# Reshaping a minibinder against a Bacteroidota aminotransferase

The surface this binder covers is rich in aromatic side chains and methionines. It belongs to an aminotransferase from Bacteroidota and spans loops bearing tryptophan and phenylalanine, a strand carrying an arginine, and part of a helix.

Target sequence: MAEYHVKSNNSLSFEITKSSQLVGSLTYKSWFTFNAEIETAEHQRYQIEPKGFWGTTIELKNGEQVLLKFRMNWTGEIVIQTSFNGMKNGYVFKHRGVFKDSFVLTDQEGIELLVLKPNLSWKLMNYEYQIITTEHFETFPNKEILLITALHCANYYMSMMVGAVI

Starting binder, 80 residues: LVEEIFRHVRETAETADSDDEELHAAQAAEFRRLVQEFARRTGLSLREAARVLLREFQREYPGNGRAIQMAFILFKPVLQ

The two are predicted to dock like this:
Amino acid sequence: MAEYHVKSNNSLSFEITKSSQLVGSLTYKSWFTFNAEIETAEHQRYQIEPKGFWGTTIELKNGEQVLLKFRMNWTGEIVIQTSFNGMKNGYVFKHRGVFKDSFVLTDQEGIELLVLKPNLSWKLMNYEYQIITTEHFETFPNKEILLITALHCANYYMSMMVGAVI
Amino acid sequence: LVEEIFRHVRETAETADSDDEELHAAQAAEFRRLVQEFARRTGLSLREAARVLLREFQREYPGNGRAIQMAFILFKPVLQ
């Protein structure tokens, strides 16, 4: 189990820390395009790009290599498919609770891996989150990429479902 | 006209995964035409019309994630 904090200096740049140590960052080129860059503490960089005519499939890439794809299903869940070193896995990102705005990342069997909570003043443009992971998630070799991807999914959901008129 | 716009958004969402780029381009053009007509009839600017329509769509279909996603995609170029 671990606890992470997400802070934003503006609506376009988010930093994730664990015990005050940088884990990674998520930076948007423009809020409305959802083109973004992930950088880990080890200075590995990944690009997030919407794909297709409507941009409904989103890819996370290292150069030209697609490591992760996600899209929203009809019930509003975000289905994530990864391919790390040829190993394919699936995850589901969901919104949970109206008055306790939280998001959950699960595996394909519905086992919770992490919970992401926006702070109470998120709607006042204070873009902070708390992330609590399970011990199982903390064993993942690719956990930093998944963690930052979950943050992006939260921002994506909040922009589309809550703050679309900003 | 509002119901026609909302039906158009939902139908566009249903065909979003198609490979038919000509269909998608026609759907985008028809959407723009409908929103422009709504703005004209109401006296709103195009941006104001888009903002009102998107807000009403979100209120009408809160449990339909793909439809809201498509609404956001369609209204985004108008809102900027």
């Amino acid at each position: 189990m671990a606890e992470y904090h997400v802070k934003s200096n503006n609506s376009l740049s988010f930093e994730i820390t664990k015990s005050s140590q940088l884990v990674g960052s998520l930076t948007y080129k423009s809020w409305f395009t959802f083109n973004a860059e992930i950088e880990t503490a080890e200075h590995q960089r990944y690009q997030i790009e919407p794909k297709g005519f409507w941009g409904t499939t989103i890819e996370l890439k290292n150069g030209e290599q697609v490591l992760l794809k996600f899209r929203m299903n009809w019930t509003g869940e975000i289905v994530i498919q990864t391919s790390f070193n040829g190993m394919k896995n699936g995850y589901v990102f969901k919104h949970r609770g109206v008055f306790k705005d939280s998001f959950v990342l699960t595996d394909q069997e519905g086992i919770e891996l992490l919970v992401l909570k926006p702070n109470l003043s998120w709607k006042l443009m204070n873009y902070e989150y708390q992330i609590i992971t399970t011990e199982h998630f903390e064993t993942f070799p690719n956990k930093e990429i998944l963690l930052i991807t979950a943050l992006h999914c939260a921002n994506y959901y909040m922009s589309m479902m809550v703050g679309a008129v900003i | 006209l509002v119901e026609e716009i909302f039906r158009h958004v939902r139908e566009t969402a249903e065909t979003a995964d198609s490979d038919d780029e000509e269909l998608h381009a026609a759907q985008a053009a028809e959407f723009r035409r409908l929103v422009q007509e709504f703005a004209r009839r109401t006296g709103l600017s195009l941006r104001e019309a888009a903002r009102v329509l998107l807000r009403e769509f979100q209120r009408e279909y809160p449990g339909n994630g793909r439809a809201i996603q498509m609404a956001f995609i369609l209204f985004k170029p108008v809102l900027q």

At the outset, the binder's first two helices meet the target around W54, and binder D17 forms a salt bridge with target R71. The fourth helix supplies much of the interface, reaching target F32, W54, W74 and M160. All structures and binding outcomes here are computed, with no experiment behind them. Every change is made to the binder.

## Mutant 1: L54Y and R66Y

The binder is modified through L54Y and R66Y, and its predicted affinity rises. In helix 3, L54 has no steady contact, whereas Y54 hydrogen-bonds to the backbone of target M160 and rests against I166. In helix 4, Y66 keeps the old arginine's contacts with target N73 and W74 while removing a positive charge near target R71. Either the new bond or the relieved repulsion could help. Both changes are carried forward.

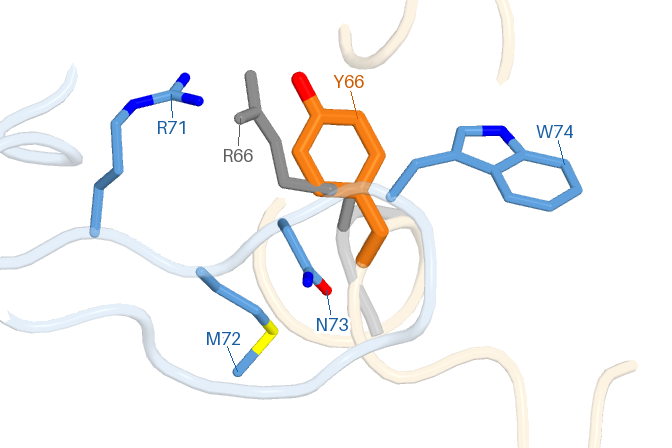
R66Y beside target R71, M72, N73 and W74, with the old side chain gray, the new one orange and target residues blue. Here and below, any dashes link polar atoms that lie close in one sampled model; the text goes by what most predictions agree on, which may be fewer bonds.

## Mutant 2: Y54E

With Y54E, predicted affinity is greatly diminished versus the best design so far. No reliable pose emerges, so the new contacts are unknown. Charged glutamate plausibly replaces neither tyrosine's hydrogen bond to target M160 nor its packing against I166. Tyrosine stays.

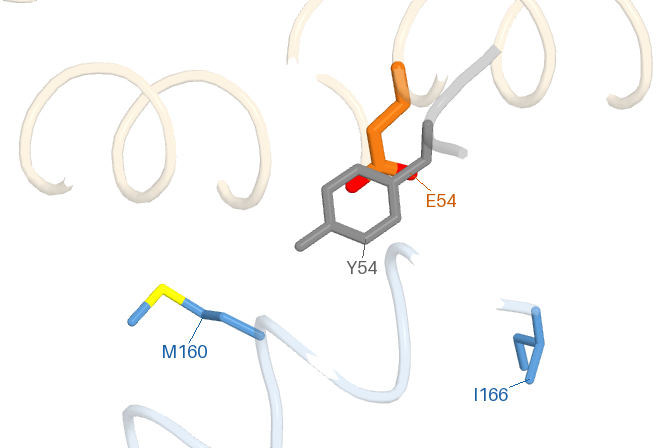
Y54E with target M160 and I166.

## Mutant 3: D17S and Q69H

The D17S and Q69H mutant is predicted to reduce affinity. Serine gives up the salt bridge to target R71. Histidine keeps the hydrogen bond to target Y156 but trades contact with M160 for T56. Either loss could matter, and neither change is kept.

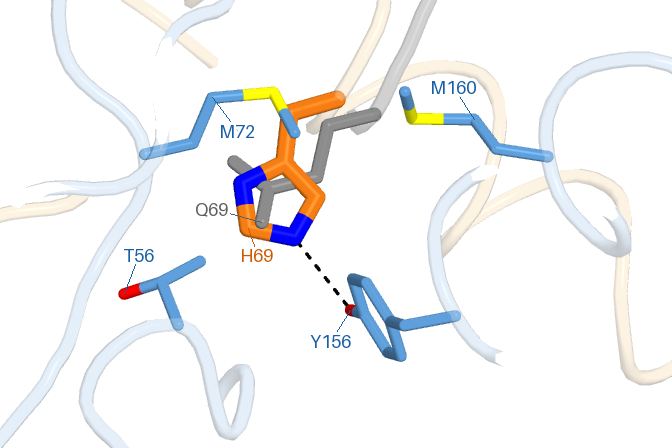
Q69H with target T56, M72, Y156 and M160.

## Mutant 4: Y54F and G65V

Y54F and G65V modify the binder, and its computed affinity falls sharply. Lacking a hydroxyl, phenylalanine loses the hydrogen bond to target M160, and the I166 contact goes too. Valine meets target M72, G76 and Y157, where glycine only grazes the surface. Losing tyrosine's contacts is a plausible cause, but β-branched valine also suits helices poorly. Both changes are dropped.

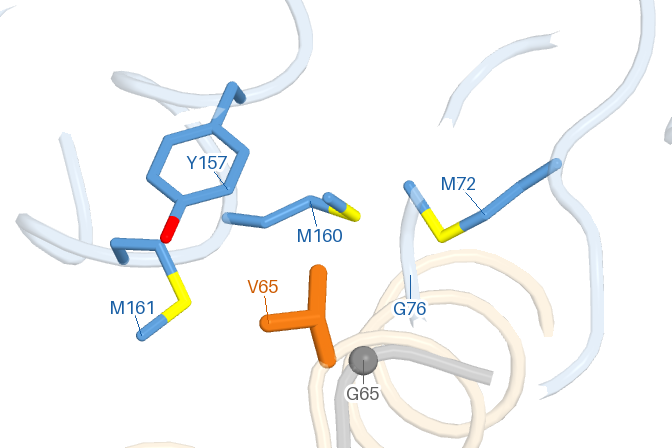
G65V among target M72, G76, Y157, M160 and M161.

## Mutant 5: Y54V and Q69L

With Y54V and Q69L, expected affinity is far below that of the best design so far. The complex cannot be modelled with confidence. Neither new side chain can hydrogen-bond, so the pair presumably forfeits the bonds to target M160 and Y156. It is discarded.

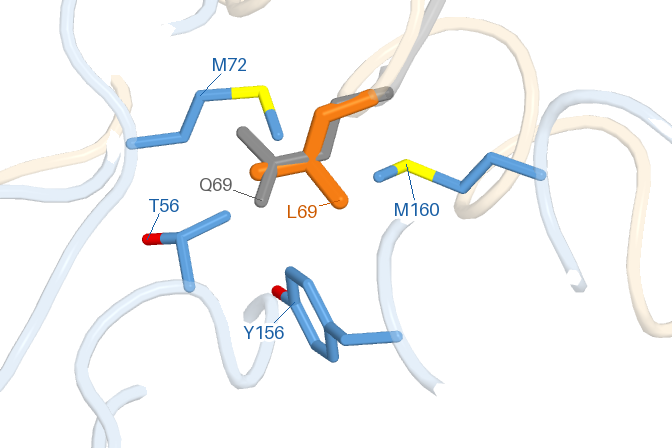
Q69L with target T56, M72, Y156 and M160.

## Mutant 6: I68S and F72Y

In the modelled complex, I68S with F72Y strongly reduces affinity. Small, polar serine keeps isoleucine's contact with target M161 but loses M160. Tyrosine retains target F34, S159 and M160 but loses Y156 and V165. Added polarity may suit this largely nonpolar patch poorly, though neither change is tested alone. Neither is kept.

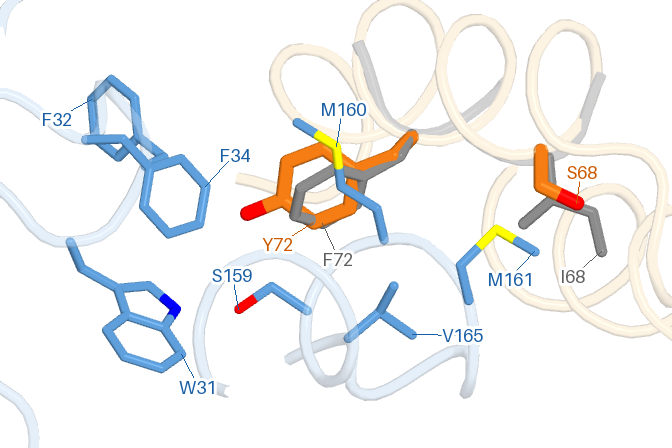
I68S and F72Y with target residues including F34, S159, M160, M161 and V165.

## Mutant 7: G65L

The binder is altered through G65L, and its predicted affinity rises. Glycine only brushes the target, while leucine reaches target Y157, and neighboring binder Y66 gains contact with target M72. Leucine probably fills spare nonpolar space and steadies helix 4, outweighing contacts lost by binder I68 and F72. The change is carried forward.

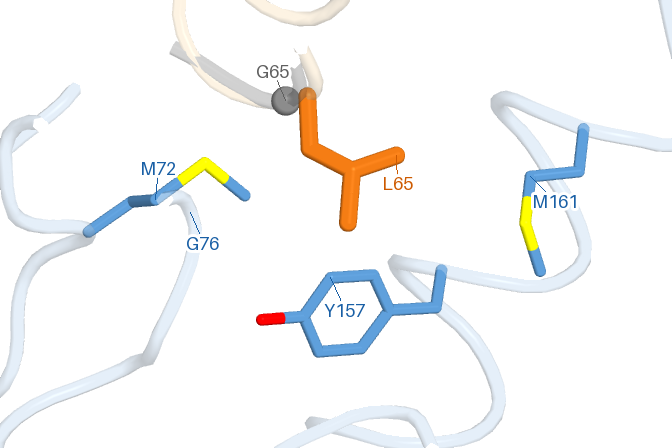
G65L with target M72, G76, Y157 and M161.

## Mutant 8: E14M and Q80K

With E14M and Q80K, computed affinity stays about level with the best design so far. Methionine loses glutamate's contact with target W74, while lysine lies against target F32 as glutamine does. Neither original side chain appears essential, but the changes are not adopted.

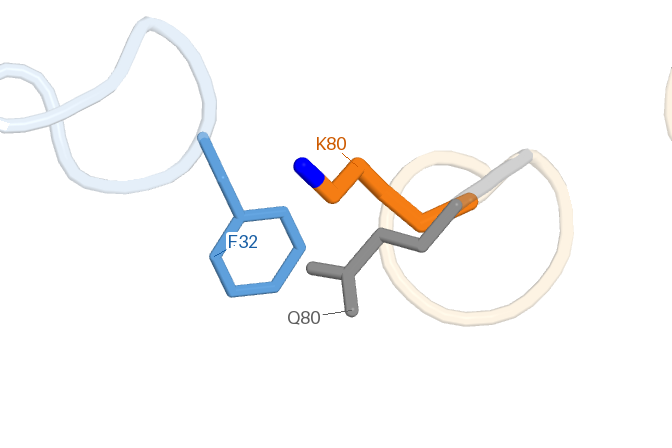
Q80K beside target F32.

## Mutant 9: M70G

M70G is predicted to be a strongly affinity-reducing change. Methionine presses against target W54, whereas glycine merely skims target W74. Removing the side chain probably leaves a gap beside the W54 ring, and glycine's flexibility may also loosen helix 4. Methionine stays.

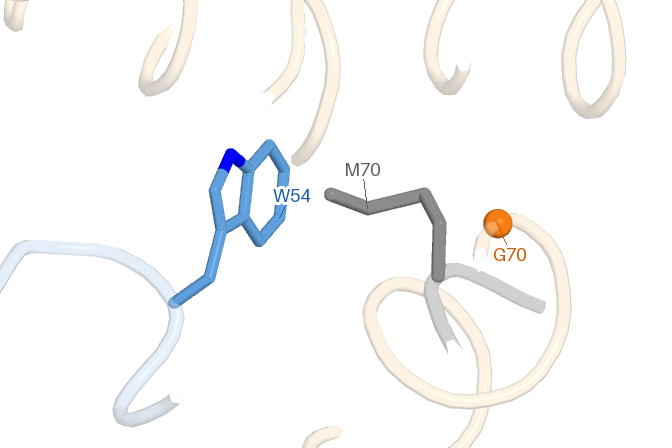
M70G beside target W54.

## Mutant 10: M70L and K76A

The binder takes on M70L and K76A, and its predicted affinity falls steeply. There is no trustworthy pose to inspect. The pair replaces the methionine against target W54 and the lysine that touches target F32 and hydrogen-bonds to its backbone. Either could be responsible, and both changes are dropped.

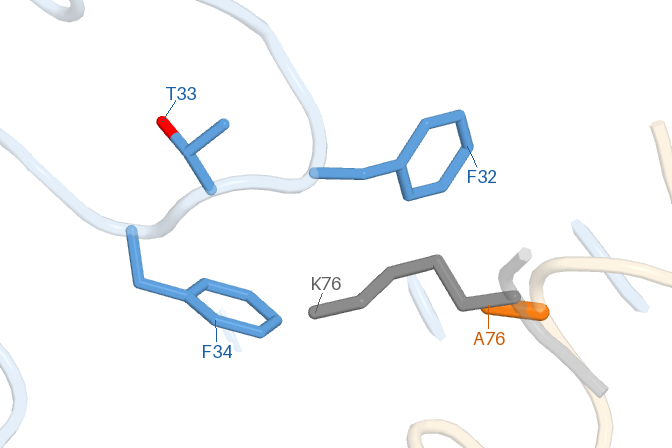
K76A with target F32, T33 and F34.

## Mutant 11: Q80M

With Q80M, the expected affinity of the best design so far is roughly retained. Methionine contacts target F32, just as glutamine and lysine do, suggesting that this terminal position accepts long side chains of varied polarity. Glutamine stays.

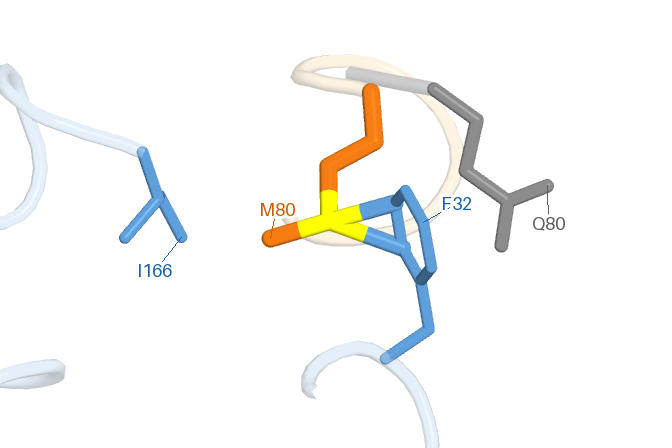
Q80M with target F32 and I166.

## Mutant 12: P77R

In the modelled complex, P77R is an affinity-enhancing change. Proline makes no lasting contact, but arginine lies against target F53 and W54. Elsewhere, binder R47 gains a hydrogen bond to the backbone of target V165. Arginine's flat, charged group suits aromatic rings, and replacing proline restores a backbone hydrogen-bond donor in helix 4, so both effects may contribute. The change is carried forward.

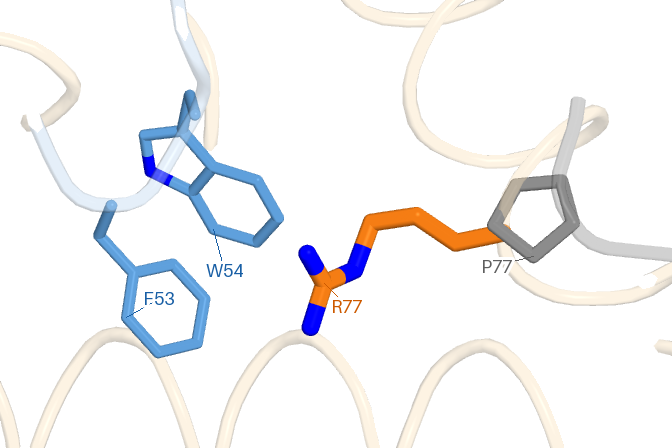
P77R with target F53 and W54.

## Mutant 13: A16R and H24Y

A16R and H24Y modify the binder, and its computed affinity holds about steady. Arginine, like alanine, hardly reaches the target. Tyrosine preserves histidine's packing against target F53 and W54 without its hydrogen bond to W54, hinting that a ring matters more here than that bond. Neither change is kept.

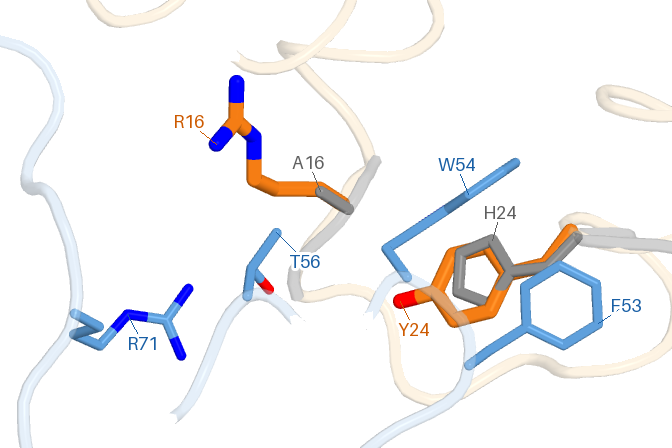
A16R and H24Y with target F53, W54, T56 and R71.

## Mutant 14: Q58W

With Q58W, predicted affinity remains close to that of the best design so far. Glutamine hydrogen-bonds to the backbones of target M160 and M161. Tryptophan keeps only the first bond but packs against both residues, apparently an even trade. Glutamine stays.

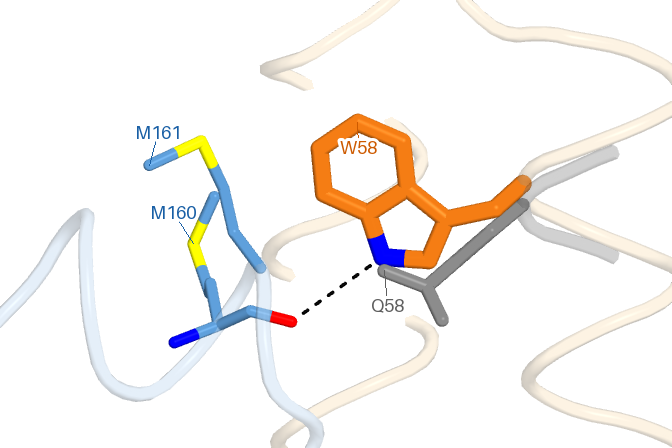
Q58W with target M160 and M161.

## Mutant 15: M70W

M70W is predicted to be a roughly affinity-neutral change. Tryptophan keeps methionine's contact with target W54 and adds T56, but binder I73 and R77 lose their contacts with target W54. The larger ring may gain ground at its neighbors' expense. It is not adopted.

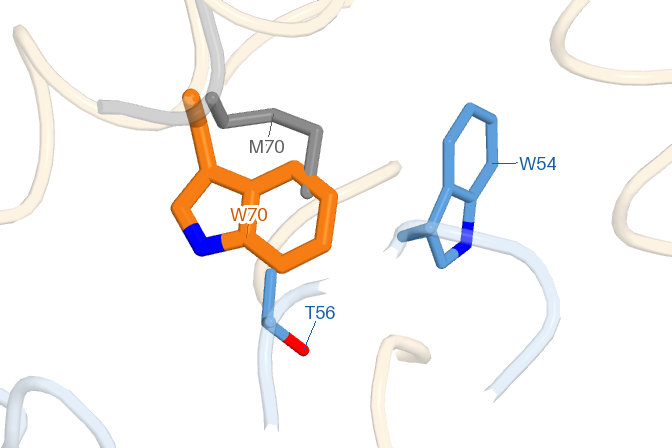
M70W with target W54 and T56.

## What this target wants from a binder

The best design overall is mutant 12, carrying L54Y, G65L, R66Y and P77R. It is predicted to bind far better than the starting design, and its interface is modelled with confidence.

Final binder: LVEEIFRHVRETAETADSDDEELHAAQAAEFRRLVQEFARRTGLSLREAARVLYREFQREYPGNLYAIQMAFILFKRVLQ

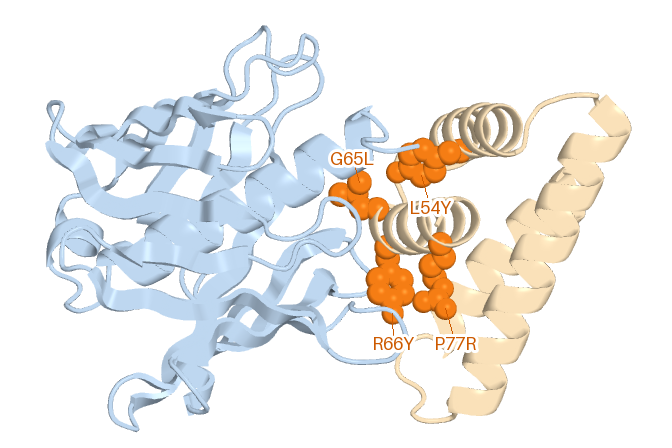
The whole final complex, with the target pale blue, the binder pale orange and side chains that differ from the start as orange spheres.

Around the target's helix, the predictions favor packing combined with hydrogen bonds. Binder position 54 does best with tyrosine, which bonds to the backbone of target M160, and position 65 with leucine against target Y157. Binder I68, Q69 and F72 are worth keeping, as is D17 opposite target R71, although these were changed only in pairs. Tyrosine at binder position 66 avoids a like charge near that arginine, but its benefit is also not isolated.

Around target F53 and W54, the predictions favor arginine at binder position 77 and a large nonpolar side chain, methionine or tryptophan, at 70. Binder positions 14, 16, 24, 58 and 80 appear more permissive.

The clearest things to avoid in the binder are glutamate at 54 and glycine at 70. The paired changes also caution against adding polarity at 68 and 72, or removing hydrogen-bonding groups at 54, 69 and 76.